Target, hypoxanthine phosphoribosyltransferase from Acidobacteriota: MKLSGEILIGEGRLRERVDALARAIATDTPEGTTLSVLALMDGAFVFASDLVRRLPMPVRLALVPVRSVDRGGDPSAIALPDEFPVEGADVLVVEDILDTGRTLAALRRHLLSCRPARVRIAVLLDKPARRVVNVPTEYVGFTVPDVWLVGYGLDADGLFRNLPYLTYAE

Starting design, an 85-residue minibinder: SIQERFKEKYKGKKITLEQFRELVKKLAQEFKDVGWFKSEKDFEEFLSLLSSPEFKKAYEEARKNPRAAVRQALRFLERWFQRNQ

Folding the sequences together gives this model.
Amino acid sequence: MKLSGEILIGEGRLRERVDALARAIATDTPEGTTLSVLALMDGAFVFASDLVRRLPMPVRLALVPVRSVDRGGDPSAIALPDEFPVEGADVLVVEDILDTGRTLAALRRHLLSCRPARVRIAVLLDKPARRVVNVPTEYVGFTVPDVWLVGYGLDADGLFRNLPYLTYAE
Amino acid sequence: SIQERFKEKYKGKKITLEQFRELVKKLAQEFKDVGWFKSEKDFEEFLSLLSSPEFKKAYEEARKNPRAAVRQALRFLERWFQRNQ
């Protein structure tokens, strides 16, 4: 697998956008609230780390493998850690890419059935050309076409997650 | 992805100028659909460049194979976006 060498979204733009998302989340979150963040791994590990470290309120953080929540759209099969109580919580789901929407829609439905205070979703990338199921998504980093991207946590064959920017896979 | 579909469709083949132009148009439309062109005027201005000497120069490398075509198409768009931020 080779990289194109062209940078789609540079490190500075990523930093500025994550700052803006954190401010929007803080503005939308009542004072005194503990925010319960559910980050979907592995792809979101850079985005989630950068985002939560900019949040001004206490954060309860759970890092969950995508396959633990991507159960073919069956919300009853979703298993969350015992240390992540949902009832009454202000929940923020953090994901790297919103593409088909199936995983996030099923997860959102599952979380809502647990009677949280509310559920919000933040994604680094939105790929609307891939959409199959619409899901309310309050915070979007960048809207991009259906191109294969790597870097900033995104991989090709497990590689390039460490790049501080987004570039094209070849 | 657009990259994967194009490379599979033309696997092992050289790329014609028309195929390269259509690739760039398709990619440009995808970026337009997600708001990367500031206006319809900017999009039409970009499309007018597909008849330019710069585009024909990019084709010299793009014609070799689908991978080269994809690389040159993305480069042409990125240069536009950098210039028109």

The site lies mostly on target loops, spanning E6 to G10, T143 to V147, and the region around Y168. Here the target offers nonpolar surface at L8, P145 and Y168, exposed backbone, and negative charges at E6, D146 and E170. All structures here are computed, and every binding outcome is inferred from them rather than measured.

## Trial 1: F31V and R71Y

Binder F31 rests against target L8 and P145, while binder R71 only grazes target S4 and E170. How do F31V and R71Y compare with the parent, the best design so far?

The variant is predicted to bind far worse, and the starting design remains the parent. No reliable pose emerges. Valine may be too short to fill the phenylalanine's space, though either substitution could be responsible.

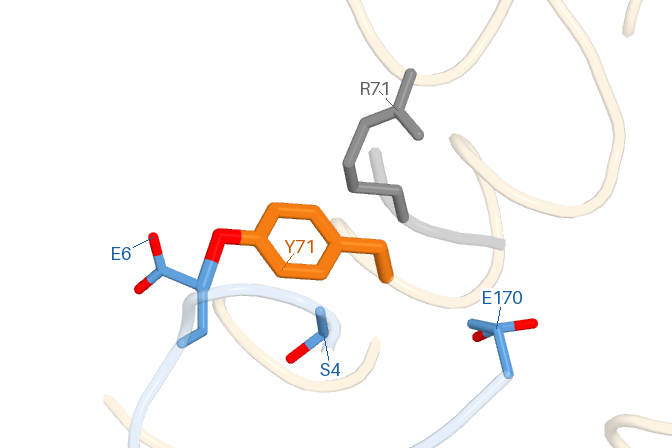
R71Y is shown near target S4, E6 and E170, with the old side chain gray, the new one orange and target residues blue. Throughout, dashed lines are the polar contacts of just the one model drawn; only those that persist from model to model count as bonds in the text.

## Trial 2: S1F and V34N

Binder S1 touches target V147, and binder V34, on helix 2, nestles among target P128, T143, V144 and P145. What follows from S1F and V34N?

Predicted binding is far worse, and the binder cannot be placed with confidence. Asparagine's polar amide may suit the proline-flanked patch poorly, but its effect cannot be separated from that of S1F.

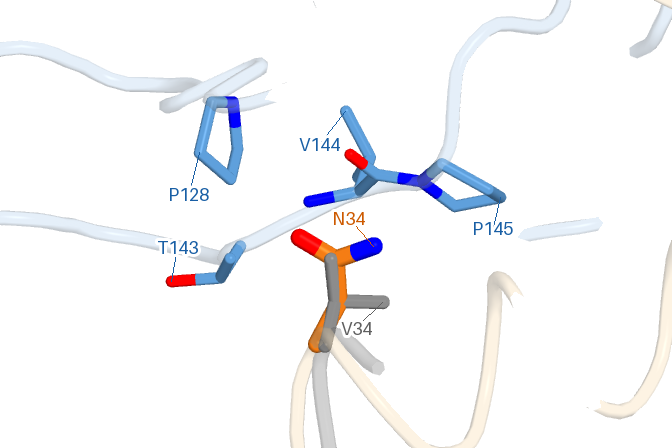
V34N is shown with target P128, T143, V144 and P145.

## Trial 3: Q3M and W36L

Binder Q3 contacts target V147 and W148 and hydrogen-bonds to the backbone of target W148 and A169. In a binder loop, W36 lies against target L8 and hydrogen-bonds to the backbone of target T143. What do Q3M and W36L do?

This design is expected to bind far worse, with no dependable placement. Neither new side chain can donate a hydrogen bond, so lost links to the target backbone are a plausible cause.

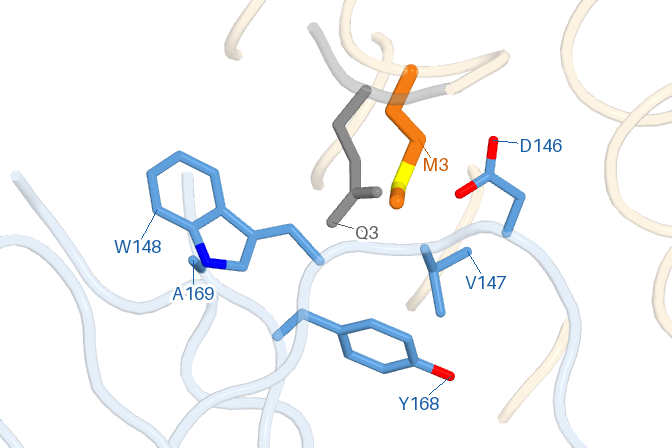
Q3M is laid onto the parent's pose near target V147, W148 and A169.

## Trial 4: R5Q and E78I

Binder R5 forms a salt bridge with target D146. Binder E78, on helix 5, just brushes target E6, I7 and L8. How does the design fare with R5Q and E78I?

It is predicted to bind far better and becomes the parent. Binder I78 settles against target L8 and Y168, while binder Q5 makes no lasting contact. The binder's first three residues give up some contacts, but its Q3 now hydrogen-bonds to the backbone of target D146, and its E30 reaches target P145, close to the like charge of target D146.

Replacing an acid near target E6 with a hydrophobic side chain probably eases repulsion and buries nonpolar surface, although R5Q may also contribute.

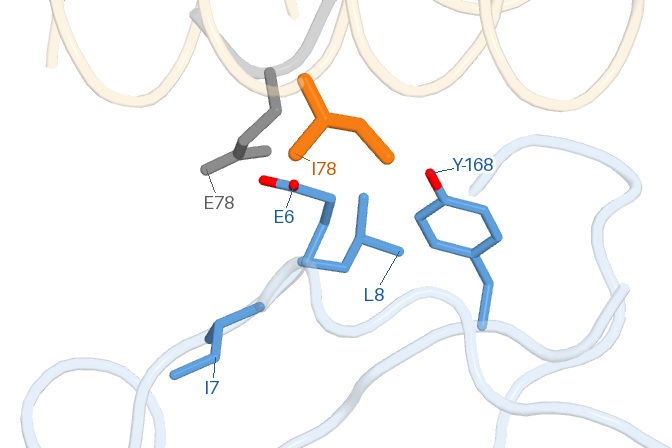
E78I is shown with target E6, I7, L8 and Y168.

## Trial 5: F31A and R67G

In this parent, binder F31 leans on target P145, and binder R67 hardly reaches target E170. What comes of F31A and R67G?

Modelled binding is far worse, leaving no trustworthy interface to inspect. As in trial 1, losing the aromatic ring may leave a gap. Glycine could also loosen helix 5.

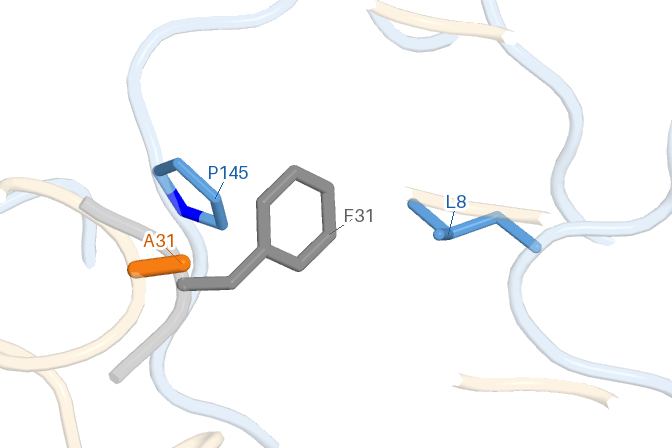
F31A is shown with target L8 and P145.

## Trial 6: E30K and W36D

Binder E30 touches target P145 and D146, hydrogen-bonding to the latter's backbone despite their like charges. Binder W36 covers target L8 and I9 and bonds to the backbone of target T143. What happens with E30K and W36D?

The variant is predicted to bind far worse, and its pose is uncertain. Lysine might attract target D146, but any gain could be outweighed by swapping a large ring for a small acid beside nonpolar residues.

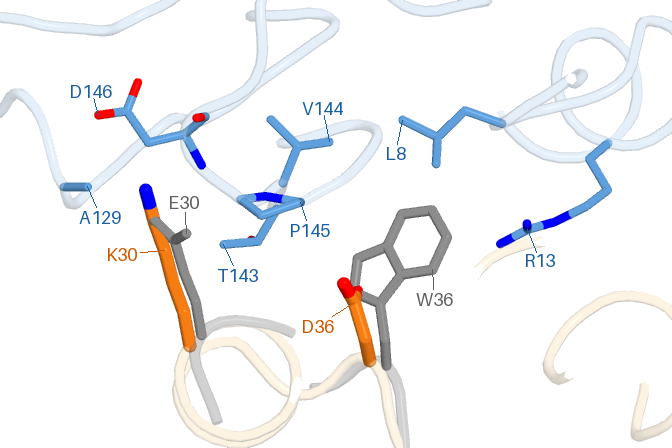
W36D and E30K are laid onto the parent's pose near target L8, T143, P145 and D146.

## Trial 7: E30L and V34K

Binder E30 meets target P145 and D146, and binder V34 sits between target P128 and P145. Where do E30L and V34K lead?

They lead to far worse predicted binding, without a credible pose. Leucine cannot make glutamate's side-chain hydrogen bond, and lysine may be too long and too charged for the valine's space.

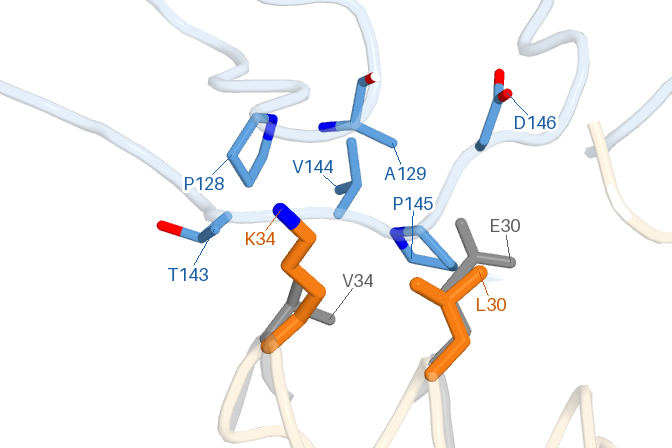
V34K and E30L are laid onto the parent's pose near target P128, T143, P145 and D146.

## Trial 8: W36M and R75L

Binder W36 engages target L8, I9 and T143, while binder R75 forms a salt bridge with target E6. What is the effect of W36M and R75L?

Binding is computed to be far worse, and the new contacts cannot be read reliably. Methionine is hydrophobic but lacks tryptophan's flat ring and hydrogen-bond donor, while leucine cannot pair with an acid. Either loss may matter.

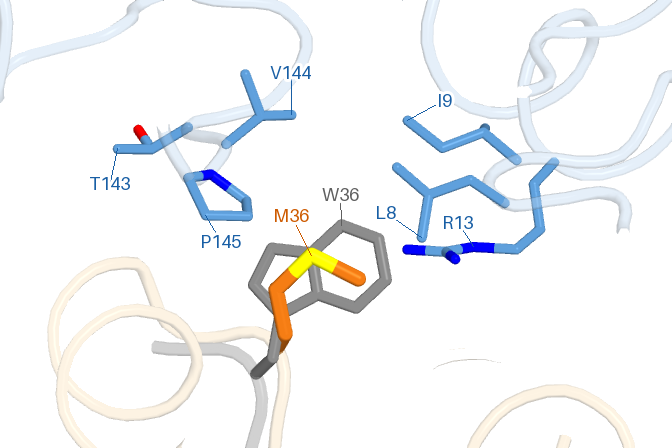
W36M is shown with target L8, I9, T143 and P145.

## Trial 9: K7L and Q82H

Binder K7 has no persistent target contact, and binder Q82 hydrogen-bonds to the backbone of target I7. How do K7L and Q82H perform?

This design is predicted to bind worse. Binder H82 keeps the hydrogen bond and binder L7 stays off the target. Binder F31 even gains contact with target L8, and binder R71 a hydrogen bond to target Y168, so the contacts do not explain the decline.

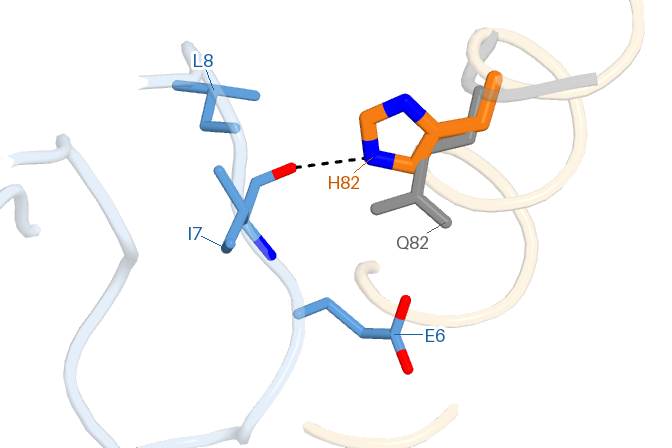
Q82H is shown with target E6, I7 and L8.

## Trial 10: Q3Y and L74F

Binder Q3 bonds to the backbone of target D146, and binder L74 rests on target Y168. What do the aromatic substitutions Q3Y and L74F bring?

The prediction is for worse binding. Both rings reach target V147, binder Y3 bonds to the backbone of target W148, and binder F74 still touches target Y168. However, binder E30 loses its hold on target P145 and D146. The larger rings may shift the binder, with added packing failing to repay the lost bonds to target D146.

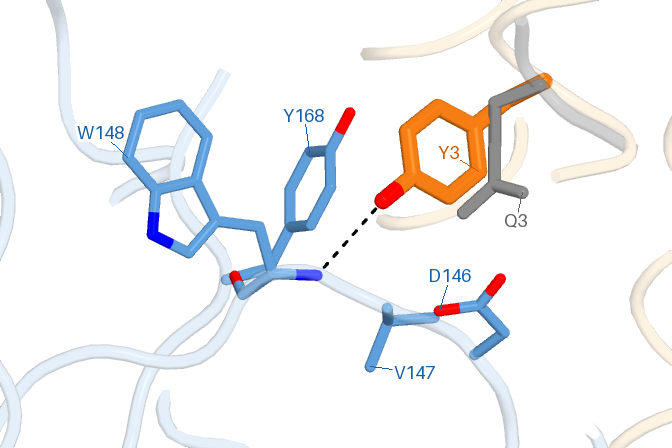
Q3Y is shown with target D146, V147, W148 and Y168.

## Trial 11: V34T and R79G

Binder V34 fits against target P128 and T143 to P145, and binder R79 makes a salt bridge with target E6. What results from V34T and R79G?

The variant is expected to bind far worse. Binder T34 retains target T143 and V144 but loses both prolines, and binder G79 scarcely reaches target E6. Reduced packing, a missing charge pair and a more flexible helix could all contribute.

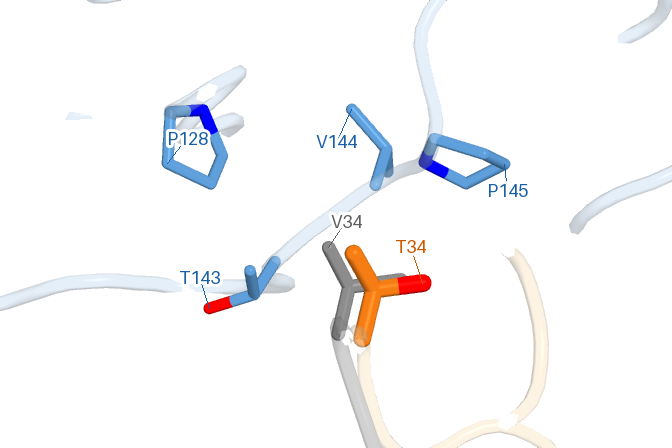
V34T is shown with target P128, T143, V144 and P145.

## Trial 12: E30D and V34S

Binder E30 contacts target P145 and D146, beside binder V34 on its proline-flanked patch. What if both are shortened, by E30D and V34S?

Predicted binding is worse. Binder D30 keeps the bond to the backbone of target D146. Binder S34 gains one to the backbone of target V144 but loses target P128, suggesting that a polar bond may not make up for valine's nonpolar fit.

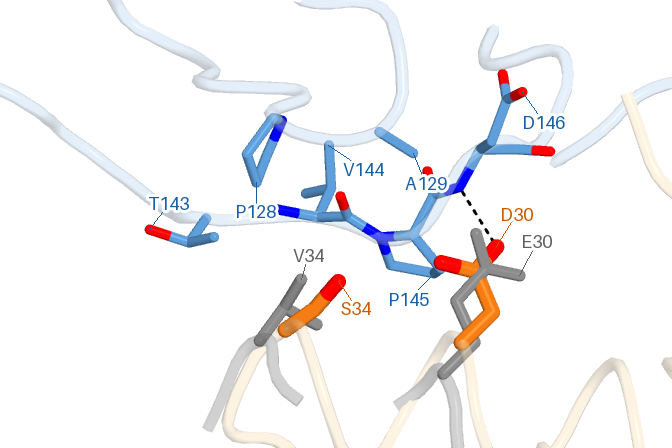
V34S and E30D are shown with target P128, V144, P145 and D146.

## Trial 13: E44Q and Q72E

Neither binder E44, on helix 3, nor binder Q72, on helix 5, touches the target consistently. How does the design respond to E44Q and Q72E?

It is predicted to bind about the same, and the parent is kept. Both new residues stay off the interface and net charge is unchanged, which likely explains the result.

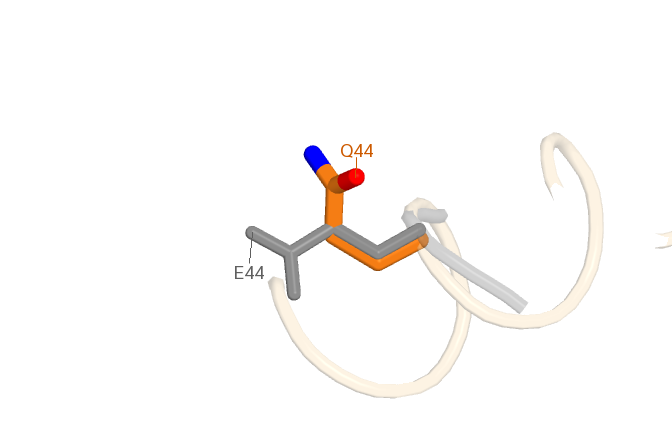
E44Q is shown, with no target residue close enough to draw.

## Trial 14: I78V and Q82R

Binder I78 lies against target L8 and Y168, and binder Q82 bonds to the backbone of target I7. What changes with I78V and Q82R?

The variant is predicted to bind better, and both substitutions carry forward into a new parent. Binder V78 keeps the same partners, while binder R82 rests against target I7 in place of the hydrogen bond. Added positive charge may suit the neighborhood of target E6, but neither substitution is tested alone.

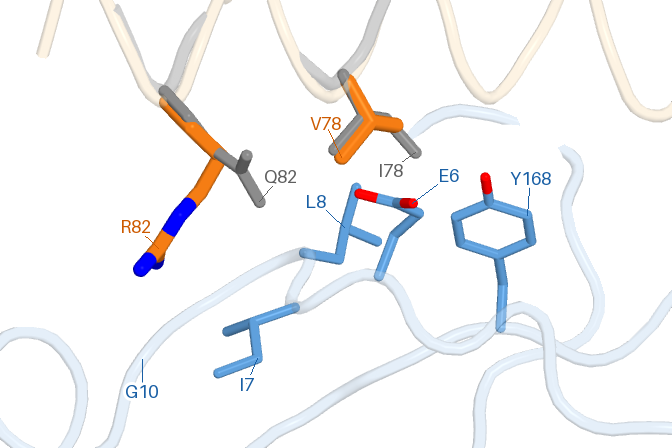
I78V and Q82R are shown with target E6, I7, L8 and Y168.

## Trial 15: Q3I and Q85E

Binder Q3 hydrogen-bonds to the backbone of target D146, while binder Q85 only skims target R13. How do Q3I and Q85E turn out?

Modelled binding is worse, so the parent stays. Binder I3 merely grazes target D146 and V147, and binder E85 forms no salt bridge with target R13. Elsewhere, binder R71 and R82 gain polar contacts while binder W36 and R79 lose some packing. The missing glutamine hydrogen bond is one plausible cause.

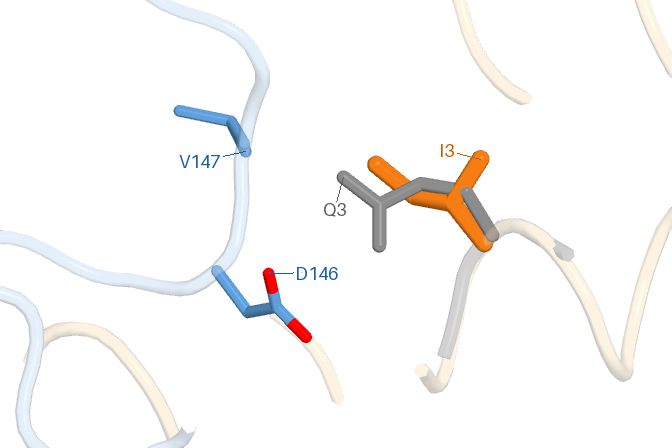
Q3I is shown with target D146 and V147.

## What the predictions favor

The best design comes from trial 14. It carries R5Q, E78V and Q82R relative to the starting design and is predicted to bind far better than it.

Final design: SIQEQFKEKYKGKKITLEQFRELVKKLAQEFKDVGWFKSEKDFEEFLSLLSSPEFKKAYEEARKNPRAAVRQALRFLVRWFRRNQ

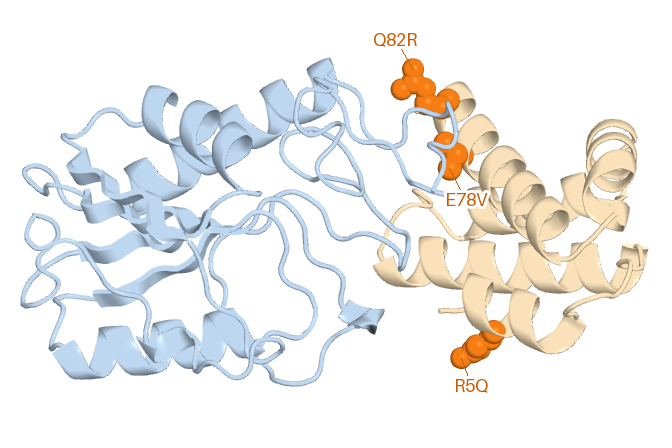
The final complex shows the target in pale blue, the binder in pale orange and side chains that differ from the start as orange spheres.

Since substitutions come in pairs, preferences at single positions are inferences. The predictions favor a hydrophobic center on the binder: aromatic F31 against target P145, compact V34 between target P128 and P145, and W36 covering target L8 and I9 while bonding to the backbone of target T143. On binder helix 5, they favor L74 against target Y168 and a branched nonpolar residue at 78, valine or isoleucine, against target L8 and Y168.

Around that center, they favor hydrogen-bonding side chains at binder positions 3 and 30 for the backbone of target D146, and arginines at binder positions 75, 79 and 82 along target E6 and I7. They disfavor designs that shrink binder F31, replace its Q3 or W36, put a polar or charged residue at its position 34, or give up a salt bridge to target E6.